The target is the chemotaxis protein CheX from Actinomycetes.

Target sequence: MSGTDVALPTHLPEPKQVKDLFTDLLDRAVELRPGPPFAVSPSYPASIASFVDDRLIVRAVVALDLPLSAHLGSALALVPASGAEAAIEDGALPDSTAEGLSEVFNVMASLFNTEETAHVKLYQAHCSGAQLPHDARARTQILGRREDYLVDVAGYGSGRLAVVLC

Starting minibinder: SLEGKTLEDIAEEALESIEELKEFVEEGGEEEEVLRKKNEILYNAYVDMDIVYYSRPDLNTKEGAKKFDKLMLYLREKLLEV

The predicted pose of the binder on its target:
């Protein structure tokens, strides 16, 4: 009769943890500052990652607008900044950039995991230009337990990040 | 069902649910339950609008996308007033 009957919580990461994760992963300066609420809509191409607990319940989603998707994915994939700008213009990420972004999302799972929280893992990643499931997009609308950032990736550019607990 | 509904119809149904939520709050509803109900209203409206938007060629346009966004922003603002 252990804790298997009671779901452990999920906590929002501290901004420094997010900044440090990006900085370490990309080996370049990444700055975060508070941003206006960002939710995925038909007007804005975006990328979404969903994180599930061991019971496959979605506990968090992370959303990036197209500019940040391109900048983070390109920085990890070592695609030049001009390639990131081309992806933004095209409205879709080329495969190498999307693969880079998927790795960013995979590493971001660690932001939610502590001994006092439910263990979560990346469930699905939907990069800009891919069809986004209705429920993933709807979860970016959630009020209350969320943090929204303007993110700047040195050498590339800026964009919007939302971290949303479900 | 969603057959024949416009984006505005979905928003209006959500506004009706918001009015019911205001009554729940006035009757002493708990803050945690109020937040859950707010998110249920937003989730359902978004999913319904998303289905209608992508299933109707006359709505799946730049103008339709802007309307979708405006209606969802409006609903979000109305819920923050609750």
């Amino acid at each position: 009769m252990s804790g298997t009957d009671v779901a452990l919580p999920t906590h929002l990461p501290e901004p420094k943890q997010v900044k440090d994760l990006f900085t370490d992963l990309l080996d370049r300066a990444v700055e975060l500052r508070p941003g206006p609420p960002f939710a995925v809509s038909p007007s804005y191409p975006a990328s979404i990652a969903s994180f599930v607990d061991d019971r496959l319940i979605v506990r968090a989603v992370v959303a990036l607008d197209l500019p940040l998707s391109a900048h983070l994915g390109s920085a990890l994939a070592l695609v030049p900044a001009s390639g990131a700008e081309a992806a933004i213009e095209d409205g879709a990420l080329p495969d190498s950039t999307a693969e880079g972004l998927s790795e960013v999302f995979n590493v971001m799972a660690s932001l939610f995991n502590t001994e006092e929280t439910a263990h979560v893992k990346l469930y699905q990643a939907h990069c800009s230009g891919a069809q986004l499931p209705h429920d993933a997009r709807a979860r970016t609308q959630i009020l209350g337990r969320r943090e929204d950032y303007l993110v700047d990736v040195a050498g590339y550019g800026s964009g919007r990040l939302a971290v949303v607990l479900c | 069902s969603l057959e024949g509904k416009t984006l505005e119809d979905i928003a209006e149904e959500a506004l009706e649910s918001i009015e019911e939520l205001k009554e729940f709050v006035e009757e002493g509803g708990e803050e945690e339950e109020v937040l859950r109900k707010k998110n249920e209203i937003l989730y359902n409206a978004y999913v319904d609008m998303d289905i209608v938007y992508y299933s109707r060629p006359d709505l799946n346009t730049k103008e339709g996308a802007k309307k979708f966004d405006k209606l969802m922003l409006y609903l979000r603002e109305k819920l923050l007033e609750v």

None of these binders has been made or tested; all structures and binding effects are predictions.

## Leucine 42 and alanine 65

The binder's L42, in helix 2, rests against target L143, while A65, in helix 3, touches target P42 and hydrogen-bonds to S43 through its backbone. Suppose we introduce L42F+A65E: what happens to binding?

It is predicted to weaken sharply, with no reliable bound structure. Both side chains grow and one gains a charge, so either might crowd its site. The starting design remains the parent, the best so far and the base for further changes.

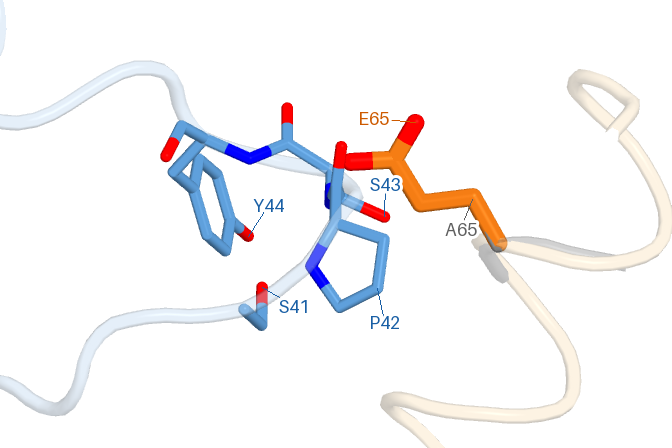
A65E laid onto the parent's pose near target S41, P42, S43 and Y44, with the old side chain gray, the new one orange and the target blue. Each close-up shows one of several predicted models, with close polar atoms joined by dashes; the description keeps to bonds found in a majority of the models.

## Two tyrosines and a lysine

In helix 2, Y43 touches target A138, and Y46 lies against R137, A138 and Q141 while hydrogen-bonding to the V40 backbone. The binder's K66 grazes target S43. Would you expect Y43H+Y46E+K66D to loosen the hold?

Yes, the predicted hold loosens. E46 forms a salt bridge with target R137 but loses the tyrosine's other contacts, while H43 and D66 only brush A138 and S43, respectively. A charge pair seems a poor trade for broad aromatic contact.

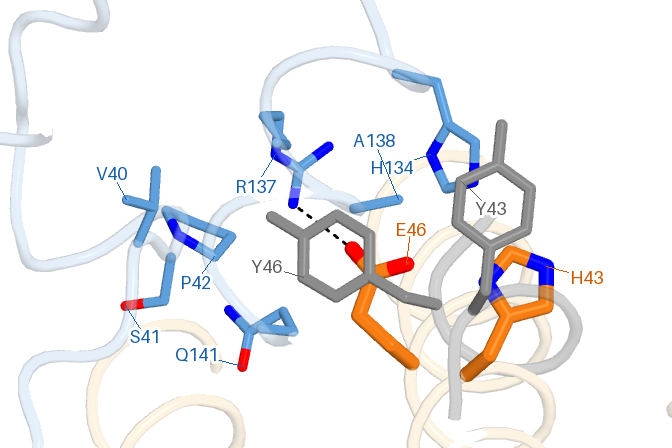
Y46E and Y43H beside target V40, H134, R137, A138 and Q141.

## Positions 39, 65 and 69

The binder's N39 touches target I142 and L143 and hydrogen-bonds to the L143 backbone. A65 sits by target P42, and D69 hydrogen-bonds to S41 and S43. What happens when the binder carries N39H+A65D+D69W?

Predicted binding deteriorates badly, leaving no dependable pose. Tryptophan cannot accept hydrogen bonds from serines as aspartate does, though the other changes may share the blame.

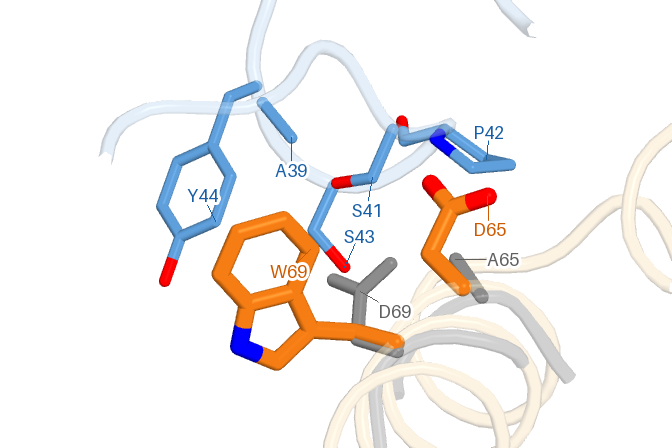
D69W and A65D laid onto the parent's pose near target S41, P42 and S43.

## Lysine 38 and tyrosine 53

Toward opposite ends of helix 2, K38 leans on target L143 and Y53 on target P42. How does K38M+Y53L affect affinity?

There is no discernible predicted effect, so the parent stays. M38 only skims L143, L53 still meets P42, and the binder's R76 gains a hydrogen bond to target Q141. Leucine appears to offer the proline enough nonpolar surface.

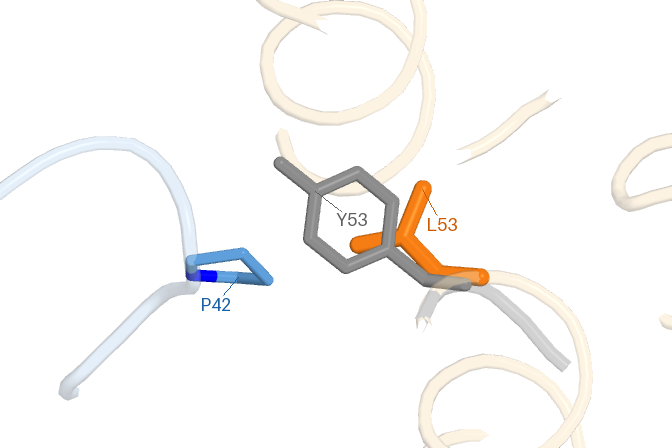
Y53L next to target P42.

## Aspartate 50 and phenylalanine 68

The binder's D50 touches and hydrogen-bonds to target H134 and forms a salt bridge with R137. F68, in helix 3, rests on target P42. What would D50Y+F68E do to binding?

It would likely weaken greatly, and no convincing complex emerges. The pair removes arginine's charge partner and puts a carboxylate beside a nonpolar proline ring; either could be costly.

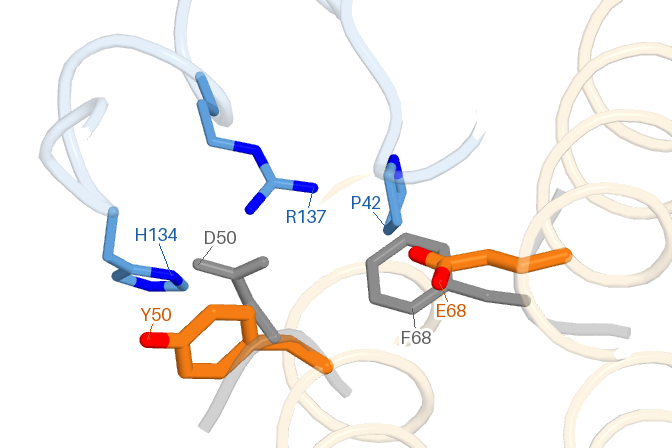
D50Y and F68E with target P42, H134 and R137.

## The middle of helix 2

The binder's L42 contacts target L143, and one turn along, Y46 spans R137, A138 and Q141. Would L42R+Y46K loosen the binder's grip?

Yes, drastically, according to the prediction, which finds no trustworthy pose. Flexible positive side chains probably suit neither the greasy L143 nor the already positive R137.

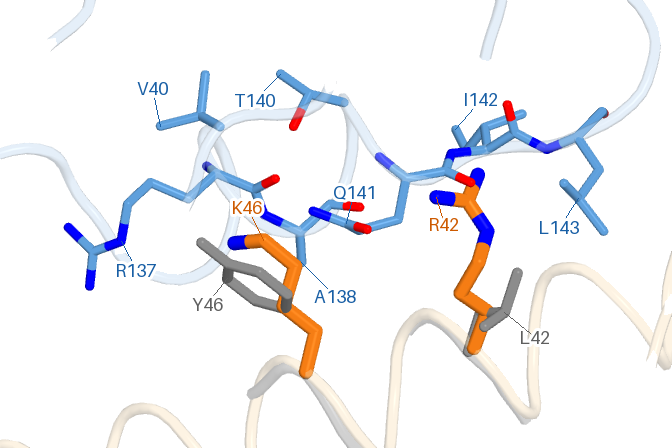
Y46K and L42R laid onto the parent's pose near target R137, A138, Q141 and L143.

## Rings at 46 and 68

The binder's Y46 reaches from target V40 to Q141, and F68 meets P42. What becomes of binding with Y46Q+F68K?

It probably deteriorates severely, and the binder's placement becomes uncertain. Glutamine can hydrogen-bond, but neither replacement offers a ring's broad face, which may explain the loss.

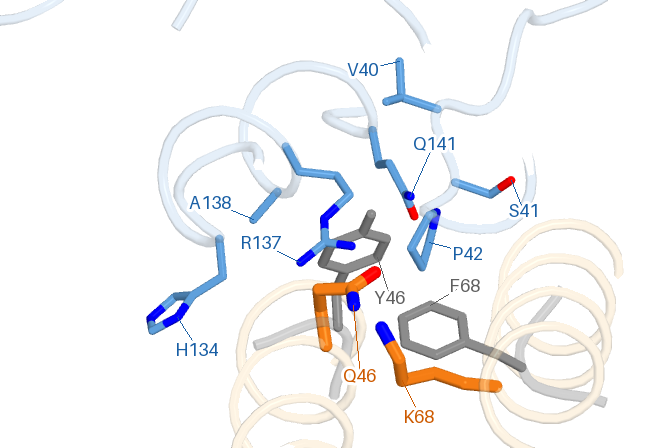
Y46Q and F68K with target V40, P42, R137, A138 and Q141.

## Asparagine 39 and aspartate 69

The binder's N39 hydrogen-bonds to the backbone of target L143, and D69 to S41 and S43. What is the effect of N39V+D69E on affinity?

Computed affinity falls steeply, with no credible pose. Valine's side chain cannot hydrogen-bond, and glutamate keeps the charge but may overreach the serines.

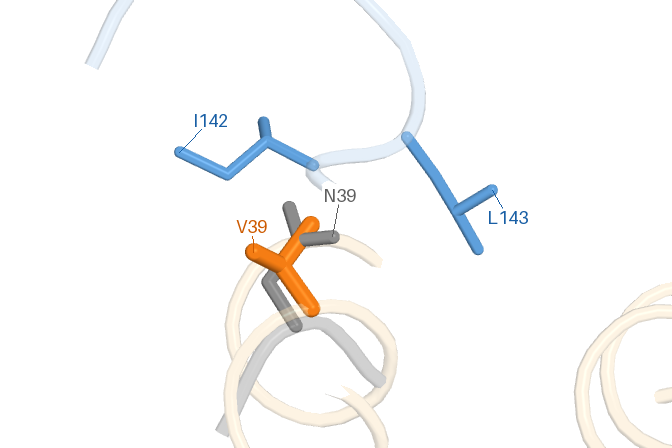
N39V laid onto the parent's pose beside target I142 and L143.

## Positions 22, 43 and 60

The binder's Y43 touches target A138, while K22 in helix 1 and N60 in a loop have no lasting target contact. Suppose we make K22E+Y43F+N60K: how does binding respond?

It is predicted to improve greatly, and this design becomes the parent. F43 contacts target D135 as well as A138, although the binder's A65 loses its hydrogen bond to S43. Dropping the hydroxyl may let the ring settle closer against the target helix. E22 and K60 still make no lasting contact, but could contribute indirectly.

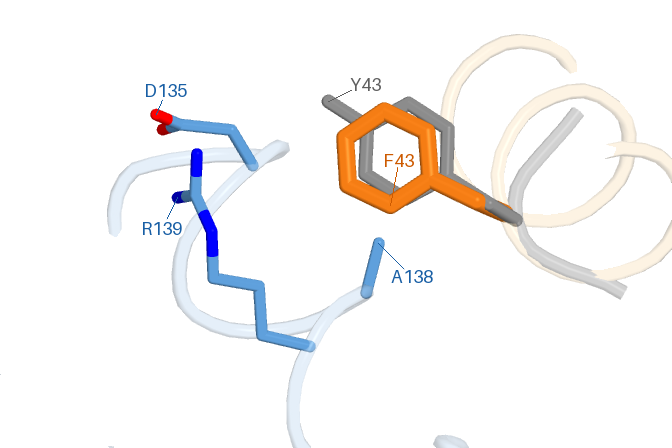
Y43F against target D135, A138 and R139.

## Phenylalanine 43 and isoleucine 51

The parent's F43 lies on target D135 and A138, and its I51 on H134. Would you expect F43Y+I51V to loosen the hold?

Yes, the modelled hold is far looser. Y43 touches only A138, the shorter V51 scarcely reaches H134, and the binder's Y54 loses contact with R137. This supports a preference for phenylalanine at 43, though the valine may also matter.

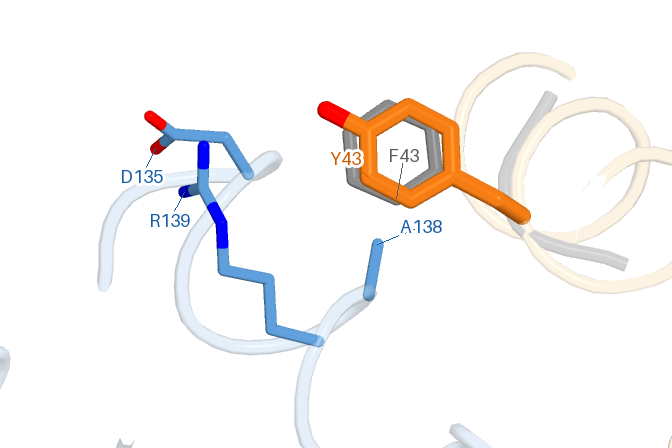
F43Y beside target D135, A138 and R139.

## Positions 47, 65 and 68

The binder's V47 touches target H134, while A65 and F68 both meet P42. What happens to binding with V47L+A65L+F68D?

Predicted binding drops heavily, and no clear pose survives. The leucines may be too bulky for their sites, and aspartate is an unlikely partner for proline.

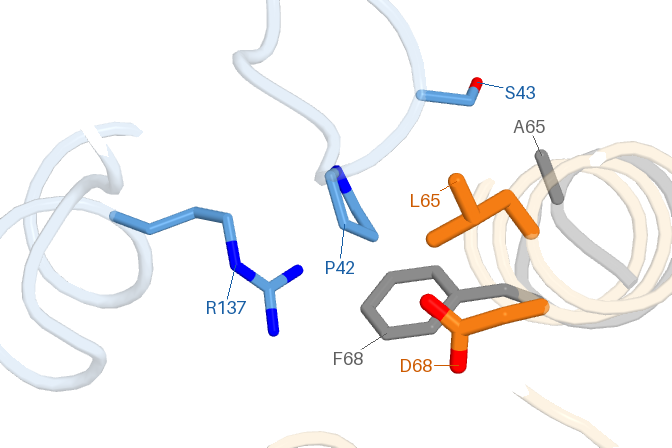
A65L and F68D near target P42, S43 and R137.

## Along helix 3

The binder's F68 rests on target P42, while L80 has no consistent target contact. How does F68L+L80I affect affinity?

Predicted affinity increases, making this the new parent. L68 keeps the P42 contact, and I80 reaches target L143. The binder's L42 shifts from L143 to I142, Y54 picks up P42 and Q131, and Y46 loses its V40 hydrogen bond and R137 contact. The added nonpolar contacts may outweigh those losses.

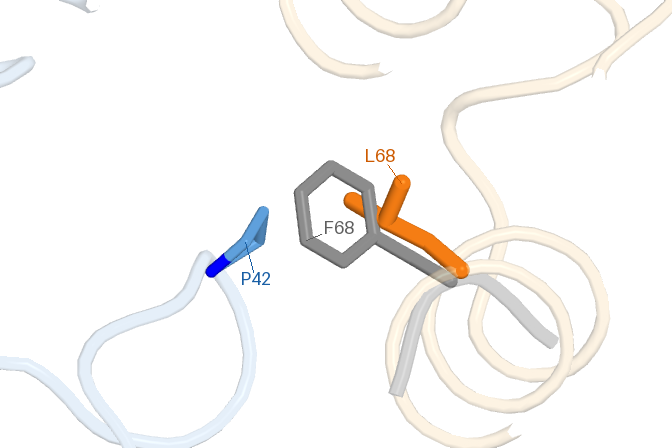
F68L next to target P42.

## Leucines 59 and 68

The binder's L59 sits in a loop without sustained target contact, and L68 touches target P42. If we introduce L59V+L68I, what happens to binding?

It likely improves, and the design takes over as parent. Neither new residue holds a target contact, so the benefit appears indirect. The binder's L42 regains target L143, and Y46 touches S41 and hydrogen-bonds to R137. Meanwhile K38 loses L143, L42 loses Q141 and Y54 loses Q131.

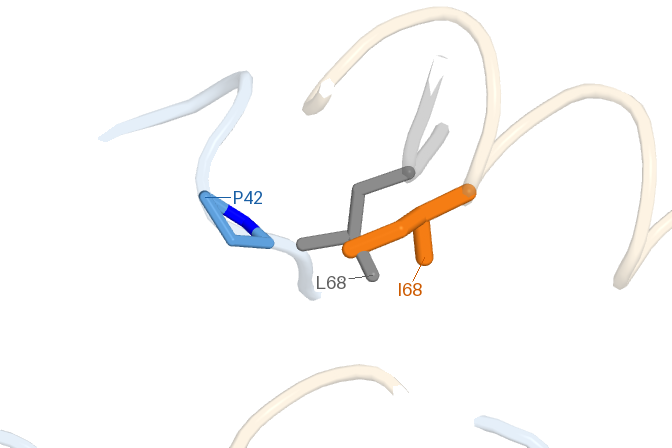
L68I with target P42.

## Both ends of helix 2

The binder's L35 covers target L143 and G144, D50 engages H134 and R137, and Y54 lies against P42 and R137. Would L35E+D50G+Y54Q loosen the grip?

Yes, the predicted grip is much weaker, with no reliable pose. Both ends lose nonpolar surface, while glycine removes the salt bridge and may destabilize the helix.

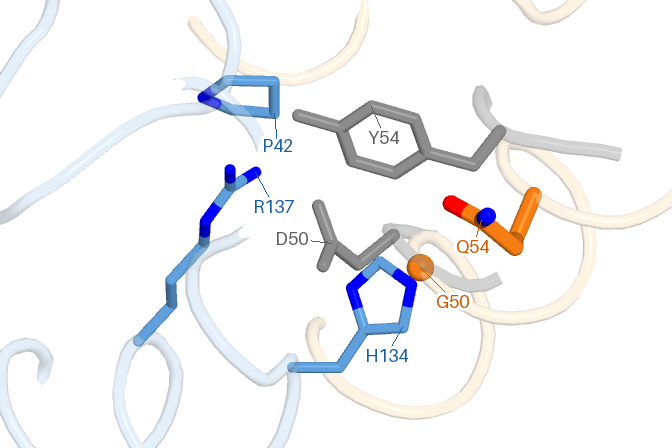
Y54Q and D50G near target P42, H134 and R137.

## Rings at 43 and 46

The parent's F43 now contacts target D135, A138 and R139. Its Y46 touches S41, R137, A138 and Q141 and hydrogen-bonds to R137. What happens with F43E+Y46L?

Binding probably deteriorates sharply. E43 keeps no stable contact, perhaps repelled by D135, and L46 touches only A138. The binder's V47 and I51 lose target H134 and L42 loses I142, though K38 regains L143. The rings seem to seat the whole helix.

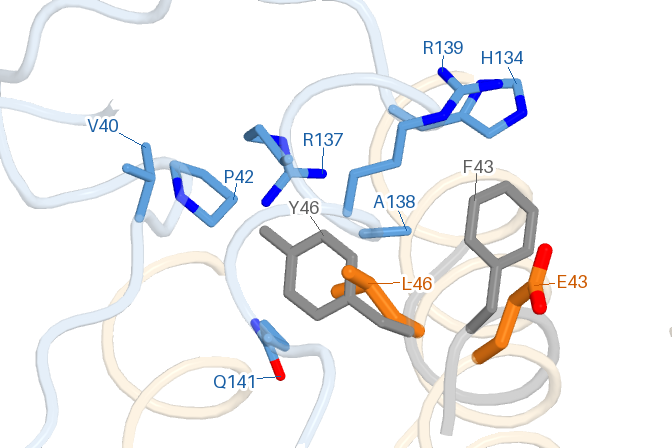
Y46L and F43E with target H134, R137, A138, R139 and Q141.

## Leucine 35 and aspartate 50

The binder's L35 meets target L143 and G144, and D50 pairs with H134 and R137. What do the similar-sized replacements L35I+D50N do to affinity?

Predicted affinity decreases greatly, and the bound arrangement is uncertain. Asparagine cannot form the salt bridge, and isoleucine's branching may fit poorly; their effects cannot be separated here.

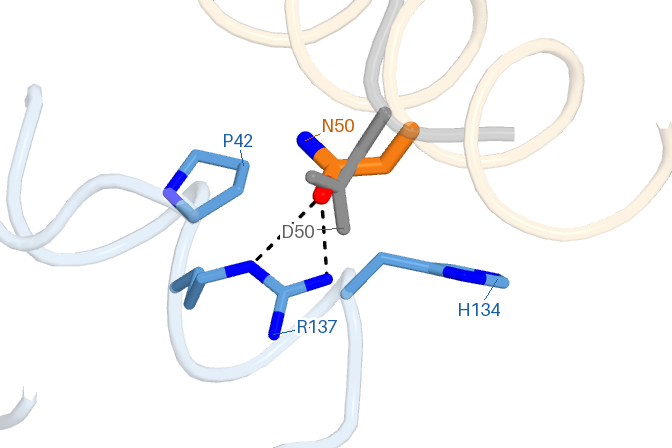
D50N near target P42, H134 and R137.

## What CheX wants from a binder

The best design carries K22E+Y43F+L59V+N60K+F68I+L80I and is predicted to bind far better than the start, with a confidently modelled interface.

Final sequence: SLEGKTLEDIAEEALESIEELEEFVEEGGEEEEVLRKKNEILFNAYVDMDIVYYSRPDVKTKEGAKKIDKLMLYLREKLIEV

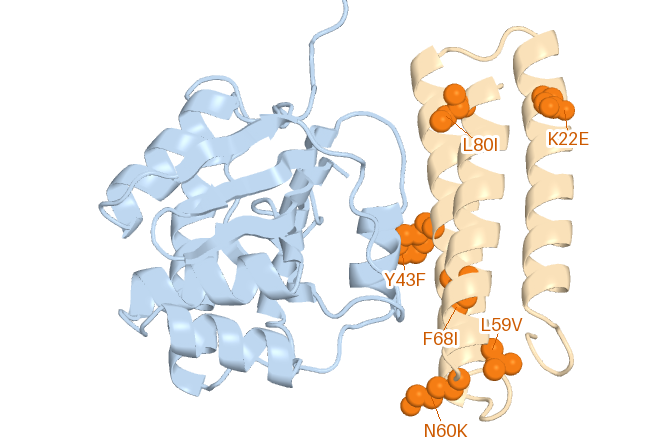
The final complex, with the target pale blue, the binder pale orange and side chains that differ from the start as orange spheres.

Because changes came in groups, individual preferences are inferences. The predictions favor an aromatic center on helix 2, with F43 over target D135, A138 and R139, and Y46 spanning S41, R137, A138 and Q141. Nearby, they favor a negative D50 facing H134 and R137, with nonpolar V47 and I51 against H134.

Around target L143, they favor aliphatic side chains at binder positions 35, 42 and 80, with N39 hydrogen-bonding to the L143 backbone and R76 to Q141. At the target's S41–S43 loop, they favor a small A65, a short hydrogen-bonding D69, and nonpolar surface from 53 and 54, with leucine tolerated at 53. Position 68 does best as isoleucine, even without direct contact.

The predictions argue against losing the rings at 43 and 46, removing the charge at 50, replacing N39 or D69, enlarging A65, or putting charge at 35, 42 or 68.